# Designing a minibinder against a bacterial NAD-dependent dehydratase

The target is an NAD-dependent dehydratase from bacteria, with this sequence: MSHVFIIGSTGGVGRRLRKRLSASGHQVTGLHRKPEQAAGLAEDNVRPVELDLLTTDSETLAQAMQGSDVVVFSAGAAGAGIELTDGIDGRGAQIAAEAARIAGVKRFLLVSAFPDAGRGKQISPTFEHYMKVKRQADVMLAATDLDWVILRPGTLTNEPGSGKVNVGLAIAYGEISREDVAAVLHSLVEHDEVKRVIIELTEGEQPIDRAVQQIGAYSGR

The starting design is a 66-residue minibinder: QLSPRDQRLFDAALFHLFMNGKEDDFDPDDLDLFDLPEPEDGLSEDERTARALARARVEKAELDRQ

The predicted pose of the binder on its target:
Amino acid sequence: MSHVFIIGSTGGVGRRLRKRLSASGHQVTGLHRKPEQAAGLAEDNVRPVELDLLTTDSETLAQAMQGSDVVVFSAGAAGAGIELTDGIDGRGAQIAAEAARIAGVKRFLLVSAFPDAGRGKQISPTFEHYMKVKRQADVMLAATDLDWVILRPGTLTNEPGSGKVNVGLAIAYGEISREDVAAVLHSLVEHDEVKRVIIELTEGEQPIDRAVQQIGAYSGR
Amino acid sequence: QLSPRDQRLFDAALFHLFMNGKEDDFDPDDLDLFDLPEPEDGLSEDERTARALARARVEKAELDRQ
Repeated sequence: MSHVFIIGSTGGVGRRLRKRLSASGHQVTGLHRKPEQAAGLAEDNVRPVELDLLTTDSETLAQAMQGSDVVVFSAGAAGAGIELTDGIDGRGAQIAAEAARIAGVKRFLLVSAFPDAGRGKQISPTFEHYMKVKRQADVMLAATDLDWVILRPGTLTNEPGSGKVNVGLAIAYGEISREDVAAVLHSLVEHDEVKRVIIELTEGEQPIDRAVQQIGAYSGR
Repeated sequence: QLSPRDQRLFDAALFHLFMNGKEDDFDPDDLDLFDLPEPEDGLSEDERTARALARARVEKAELDRQ
């Protein structure tokens, strides 16, 4: 049993993750911005914390995550503009990592993106900015002494989870369901020997828990 | 021309298409739109989403031609 603090608990991956973790007997705290979102979190047995990631600071966020064993950062602007990308994917990730250090929470799971997503196509300045900000967040987190994991899922779908993935340090770009991303995060919460590693992730043929355990054989240094 | 909220919805739809996302998987409820005011034009959320995707298809086609 772990105390899991989810930043992005109302998003697509976060909604699925909070349900999985609560059902497995973990204690879950979920950040939300809108007051009306608290009921949905409570219904999933998740302790709601109302904070606006765009306006809060690392000290306030650290107080909210006191006593947590792991922070999961799955919040993002999902391309909804440069300002939101800077505020959520950039500053939001930075203050979350600092809050974890202040609160003494060593384990930090970041949902990132493939660096080469959309490469070989004409893409917008907004898309290029998104990729730059995601890359900078990876660099920031990797420079800390936290027990971080940077997870880079491919294109997210809403298909039912298969329970099987392709994972590796560098793999070909592809698709993955939000449910299977949540299942990989769930497995990472339970396999804290997997740390200080960047993991690329798509749909595939390997059962999730075995895939995560195999990454643990190569990490932890 | 677009309201601030509709602009963010359009930007997100365009991003989704550049990621090779399926249009049926584009769900504004997965976005963090941060309480921007809704336009007072009577459109439902489904109608706004459909318009955002239509605009994004046109814009992506223009960029692909360049």

The site on the target includes a loop of alanines and glycines, A75 to G81, and nonpolar helix residues such as L84, I88 and F127. It also presents the basic residues R15, R33, K34 and R178, the acidic E175, and a largely polar stretch from T155 to N158.

Every structure and outcome here is computed, and none is measured.

## Trial 1

How does the binder respond to R to A at position 8, in its first helix?

Prediction: It ranks about the same, so the starting design remains the incumbent, the best so far. Arginine lies against target A80 and L84, while alanine reaches only A80. New contacts elsewhere, including a backbone hydrogen bond between binder A12 and target G79, may offset the loss.

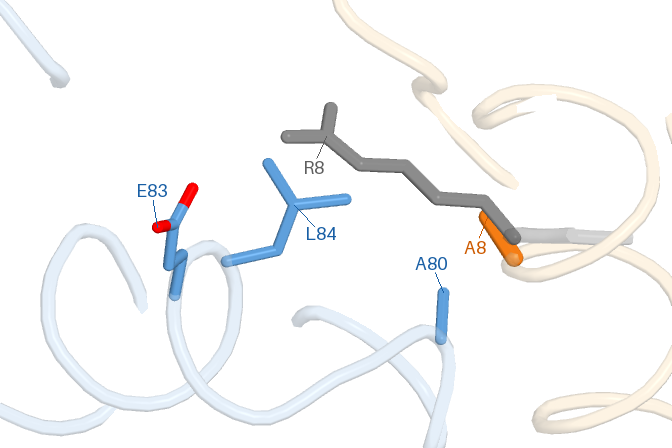
R to A at position 8, with the old side chain gray, the new one orange, and target A80, E83 and L84 blue. Each close-up shows one of several predicted models, with close polar atoms joined by dashes; some don't hold up in repeat predictions, and the text doesn't count them.

## Trial 2

What follows from K to R at position 22, in a binder loop?

Prediction: The variant ranks level with the incumbent, which stays. Lysine only grazes target E159 and E175, whereas arginine forms a salt bridge with E159. Either positive side chain appears to serve.

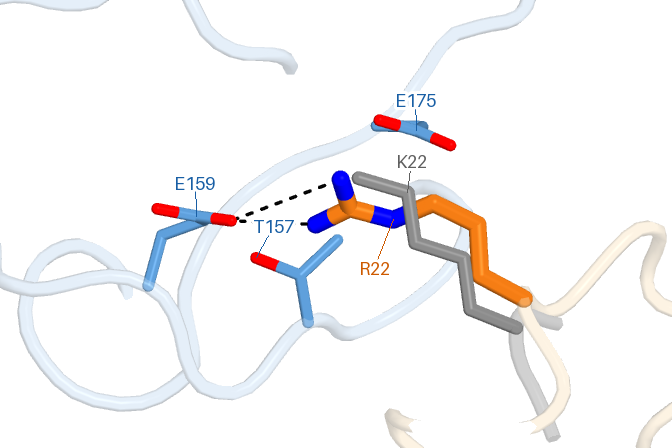
K to R at position 22, near target T157, E159 and E175.

## Trial 3

Does D to Q at position 35, a loop residue, move the ranking?

Prediction: It hardly moves, and aspartate is retained. Neutral glutamine gives up salt bridges with target R33 and K34, which suggests that these charge pairs add little here.

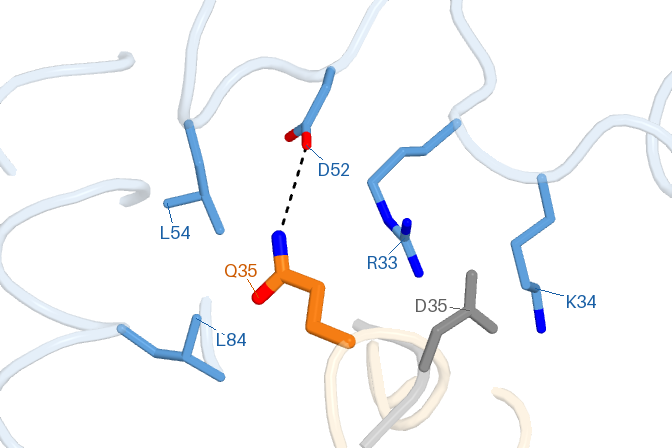
D to Q at position 35, near target R33, K34, D52 and L54.

## Trial 4

In the same loop, what does F to V at position 34 do?

Prediction: The design ranks lower, so phenylalanine stays. Its ring rests against target R33, L84 and I88, while the valine variant cannot be placed reliably. A short, branched side chain probably cannot span this patch.

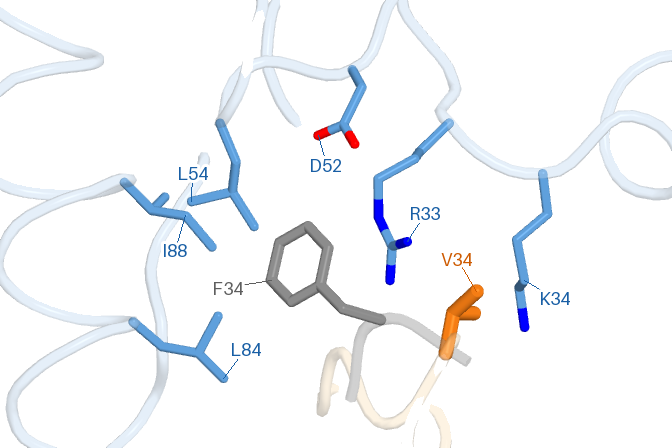
F to V at position 34, with target R33, L54, L84 and I88.

## Trial 5

How does N to G at position 20, just past the first helix, fare?

Prediction: It ranks higher and becomes the incumbent. Asparagine's hydrogen bond to target K121 disappears, and glycine only skims T155 and E175. Binder D24 and D25 gain backbone hydrogen bonds to target N158 and R178, respectively. Binder D27 replaces D30 in pairing with target R15, while binder F18 loses its packing. Glycine's flexibility may let the loop settle more favorably.

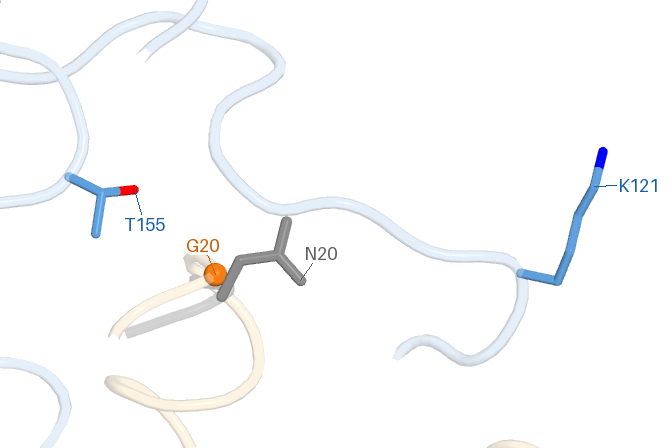
N to G at position 20, beside target K121 and T155.

## Trial 6

What is the effect of F to S at position 26, further along that loop?

Prediction: This variant ranks far lower and is dropped. Phenylalanine scarcely meets target N158, yet with serine the binder has no dependable placement. Direct contacts do not explain this; the ring may support the loop's own shape.

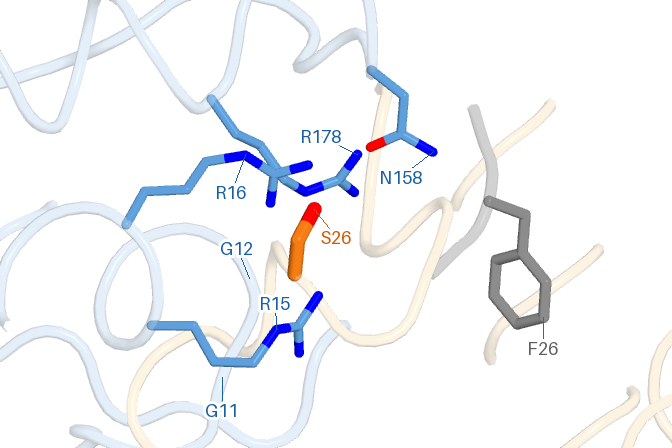
F to S at position 26, overlaid on the earlier design's pose, near target R15, N158 and R178.

## Trial 7

Where does F to L at position 15, in the first helix, rank?

Prediction: It roughly ties with the incumbent, which stays. Leucine touches the same target residues as phenylalanine, A78, G79, F127 and Y130, so an aromatic ring seems unnecessary.

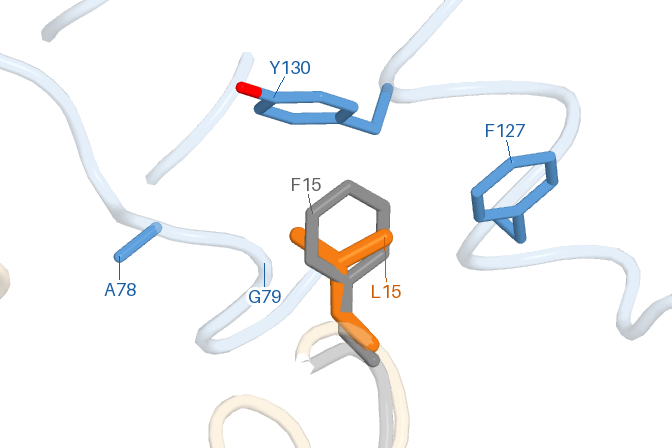
F to L at position 15, against target A78, G79, F127 and Y130.

## Trial 8

What about F to M at position 15?

Prediction: The rank is again similar, and phenylalanine remains. Methionine keeps target G79, F127 and Y130 and trades A78 for T126. Its flexible nonpolar chain apparently covers the patch comparably.

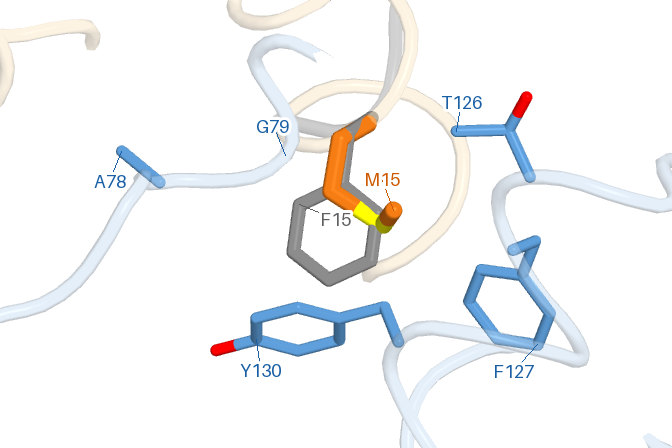
F to M at position 15, among target A78, G79, T126, F127 and Y130.

## Trial 9

What happens with Q to M at position 66, the binder's C terminus?

Prediction: The ranking holds steady, and the substitution is not kept. Both side chains merely brush target Q122, so the added hydrophobicity likely has little to act on.

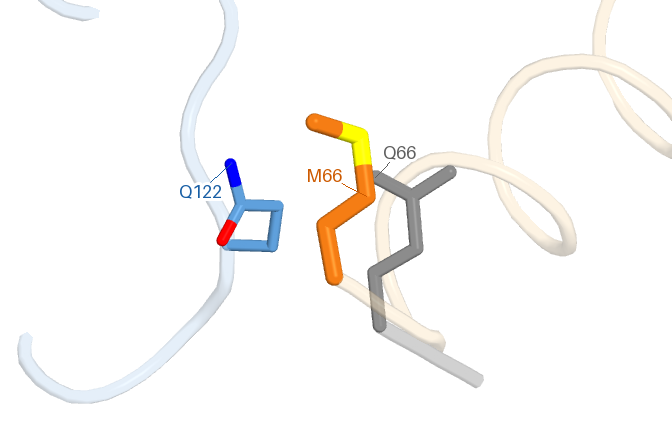
Q to M at position 66, near target Q122.

## Trial 10

How does the binder take G to Y at position 20?

Prediction: It ranks far lower, and glycine stays. Glycine makes only glancing contact with target T155 and E175, and the tyrosine variant's position is uncertain. A bulky ring may crowd this spot or prevent a turn that glycine allows.

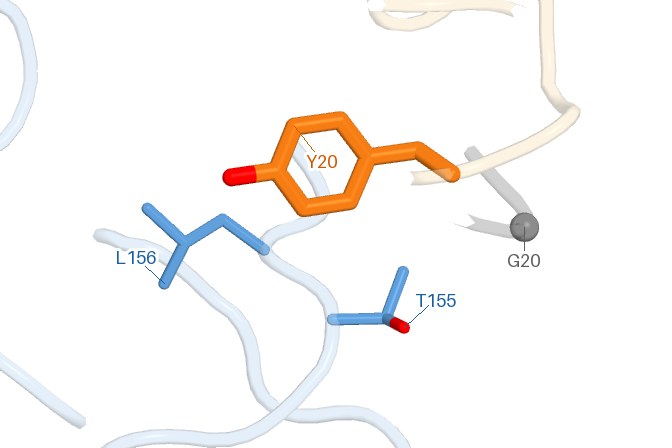
G to Y at position 20, beside target T155 and L156.

## Trial 11

What comes of D to R at position 29, in the second helix?

Prediction: The two designs rank alike, leaving the incumbent in place. Reversing the charge removes packing and a salt bridge with target R15. That pair may be dispensable, or renewed contact between binder F18 and target F127 may compensate.

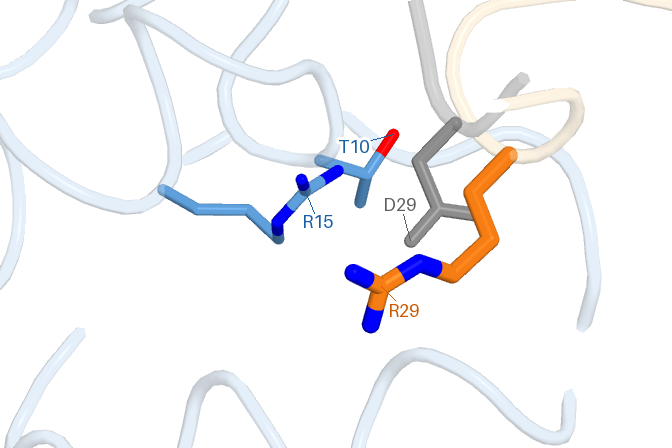
D to R at position 29, near target T10 and R15.

## Trial 12

How does F to N at position 15 compare with the incumbent?

Prediction: It ranks about equally and is not adopted. Even polar asparagine meets target A78, G79, F127 and Y130, while binder F18 regains target I123 and F127. Together with leucine and methionine, this points to a tolerant position.

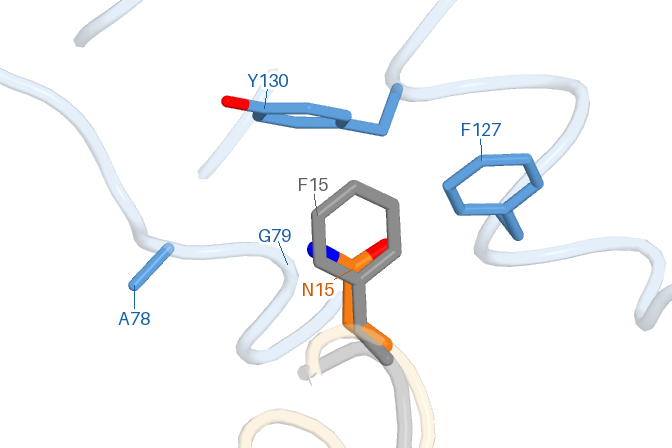
F to N at position 15, against target A78, G79, F127 and Y130.

## Trial 13

Does D to N at position 29 change the standing?

Prediction: The standing is essentially unchanged, so aspartate remains. Asparagine still lies against target R15 but cannot form the salt bridge, and binder K22 gains one with target E175. Negative charge at position 29 again looks optional.

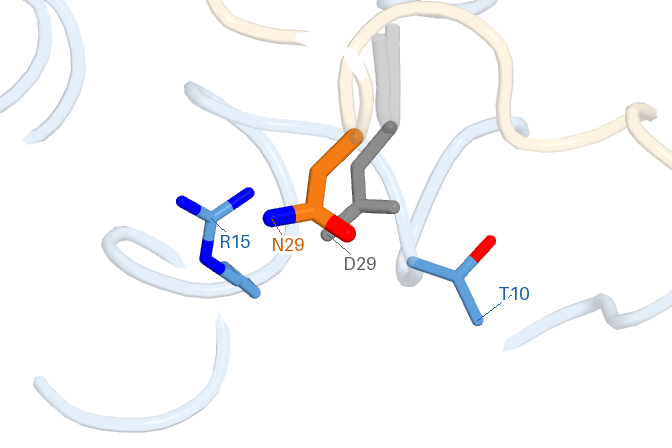
D to N at position 29, near target T10 and R15.

## Trial 14

What results from D to F at position 30, also in the second helix?

Prediction: The design ranks far higher and takes over as incumbent. Aspartate forms a salt bridge with target R178 and a hydrogen bond to the backbone of G12. Phenylalanine instead lies on target A77, A78 and A80, whose small methyl groups plausibly offer a good surface for burying a ring. Elsewhere, binder A12 gains contact with target A78, binder D32 meets target K34, and binder R8 hydrogen-bonds to the backbone of target A80.

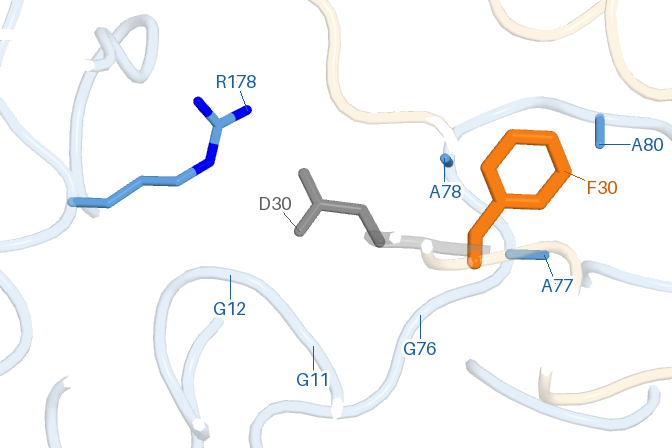
D to F at position 30, with target G12, A77, A78, A80 and R178.

## Trial 15

On this incumbent, what does R to A at position 8 do?

Prediction: It now ranks higher and is carried forward. Arginine's hydrogen bond to target A80 and its packing against A80 and L84 give way to faint contact, which does not explain the gain. Since the same substitution is neutral in trial 1, a small side chain may help only after the changes at binder positions 20 and 30, one or both.

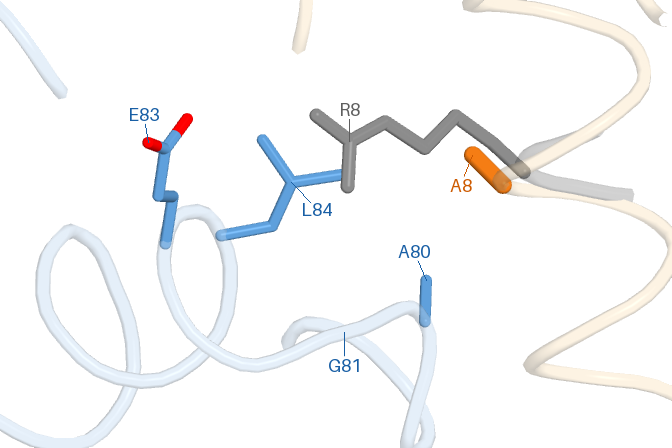
R to A at position 8, near target A80, G81, E83 and L84.

## Trial 16

Where does D to W at position 25, a loop residue, leave the design?

Prediction: It ranks far lower, and aspartate is kept. Aspartate rests on target T157 and hydrogen-bonds to the backbone of N158, while its own backbone bonds to target R178. Tryptophan yields no trustworthy arrangement, probably because its bulk disrupts this polar network.

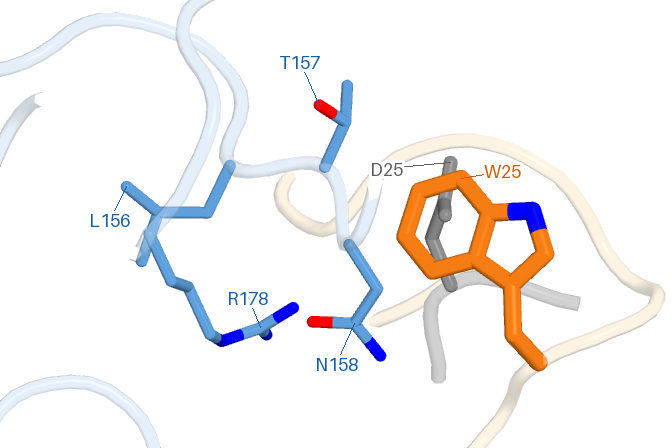
D to W at position 25, with target L156, T157, N158 and R178.

## Trial 17

How does K to T at position 22 perform?

Prediction: Threonine ranks far lower, so lysine stays. In this incumbent, lysine forms a salt bridge with target E175, whereas threonine makes no consistent contact. Binder M19 also loses target M131, and binder L33 loses its backbone bond to target R33. Given arginine's earlier tie, a long, positive side chain seems to matter.

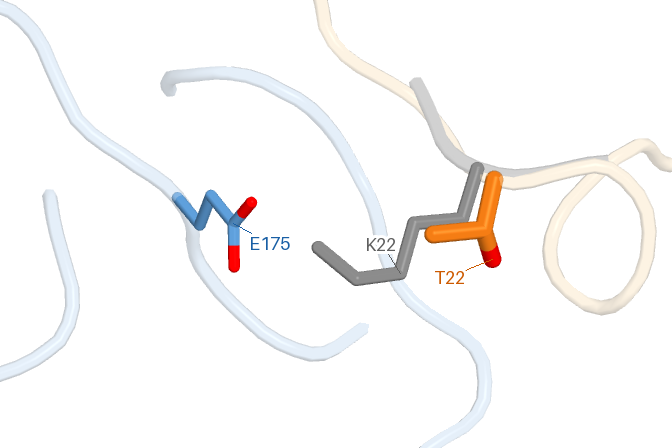
K to T at position 22, near target E175.

## Trial 18

What does G to H at position 21, in the same loop, bring?

Prediction: The variant ranks far lower and is set aside. Glycine hardly reaches target T155, while histidine packs against it and forms a hydrogen bond. However, binder M19 loses its backbone bond to target T155 and its contact with M131, and binder K22 loses target E175. The new side chain seems to displace its neighbors.

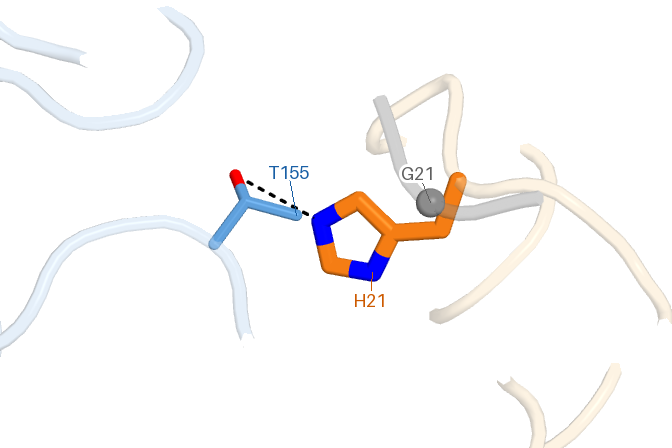
G to H at position 21, beside target T155.

## What the target wants

The best design overall combines N to G at position 20, D to F at position 30 and R to A at position 8. It ranks far higher than the start, and its interface is predicted with confidence.

Its sequence is: QLSPRDQALFDAALFHLFMGGKEDDFDPDFLDLFDLPEPEDGLSEDERTARALARARVEKAELDRQ

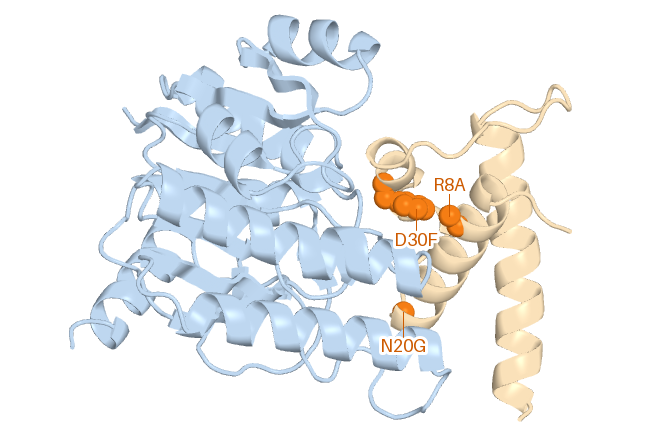
The final complex, with the target pale blue, the binder pale orange, and side chains that differ from the start as orange spheres.

The predictions favor large nonpolar side chains at binder positions 30 and 34. F30 covers the target's alanine-rich loop, and F34 meets target L54, A77, L84 and I88. The binder's first helix adds packing through A12, F15, F18 and M19. Position 15 accepts varied side chains, and alanine is preferred to arginine at position 8 in the final setting.

In the binder loop after that helix, the predictions favor glycine at 20 and 21, a long positive residue at 22 facing target E175, aspartate at 25 against target T157 and N158, and phenylalanine at 26, possibly for shape. Salt bridges from binder positions 29 and 35 appear optional.

For predicted binding, the things to avoid are bulky rings at binder positions 20, 21 and 25, and short side chains at 22, 26 and 34.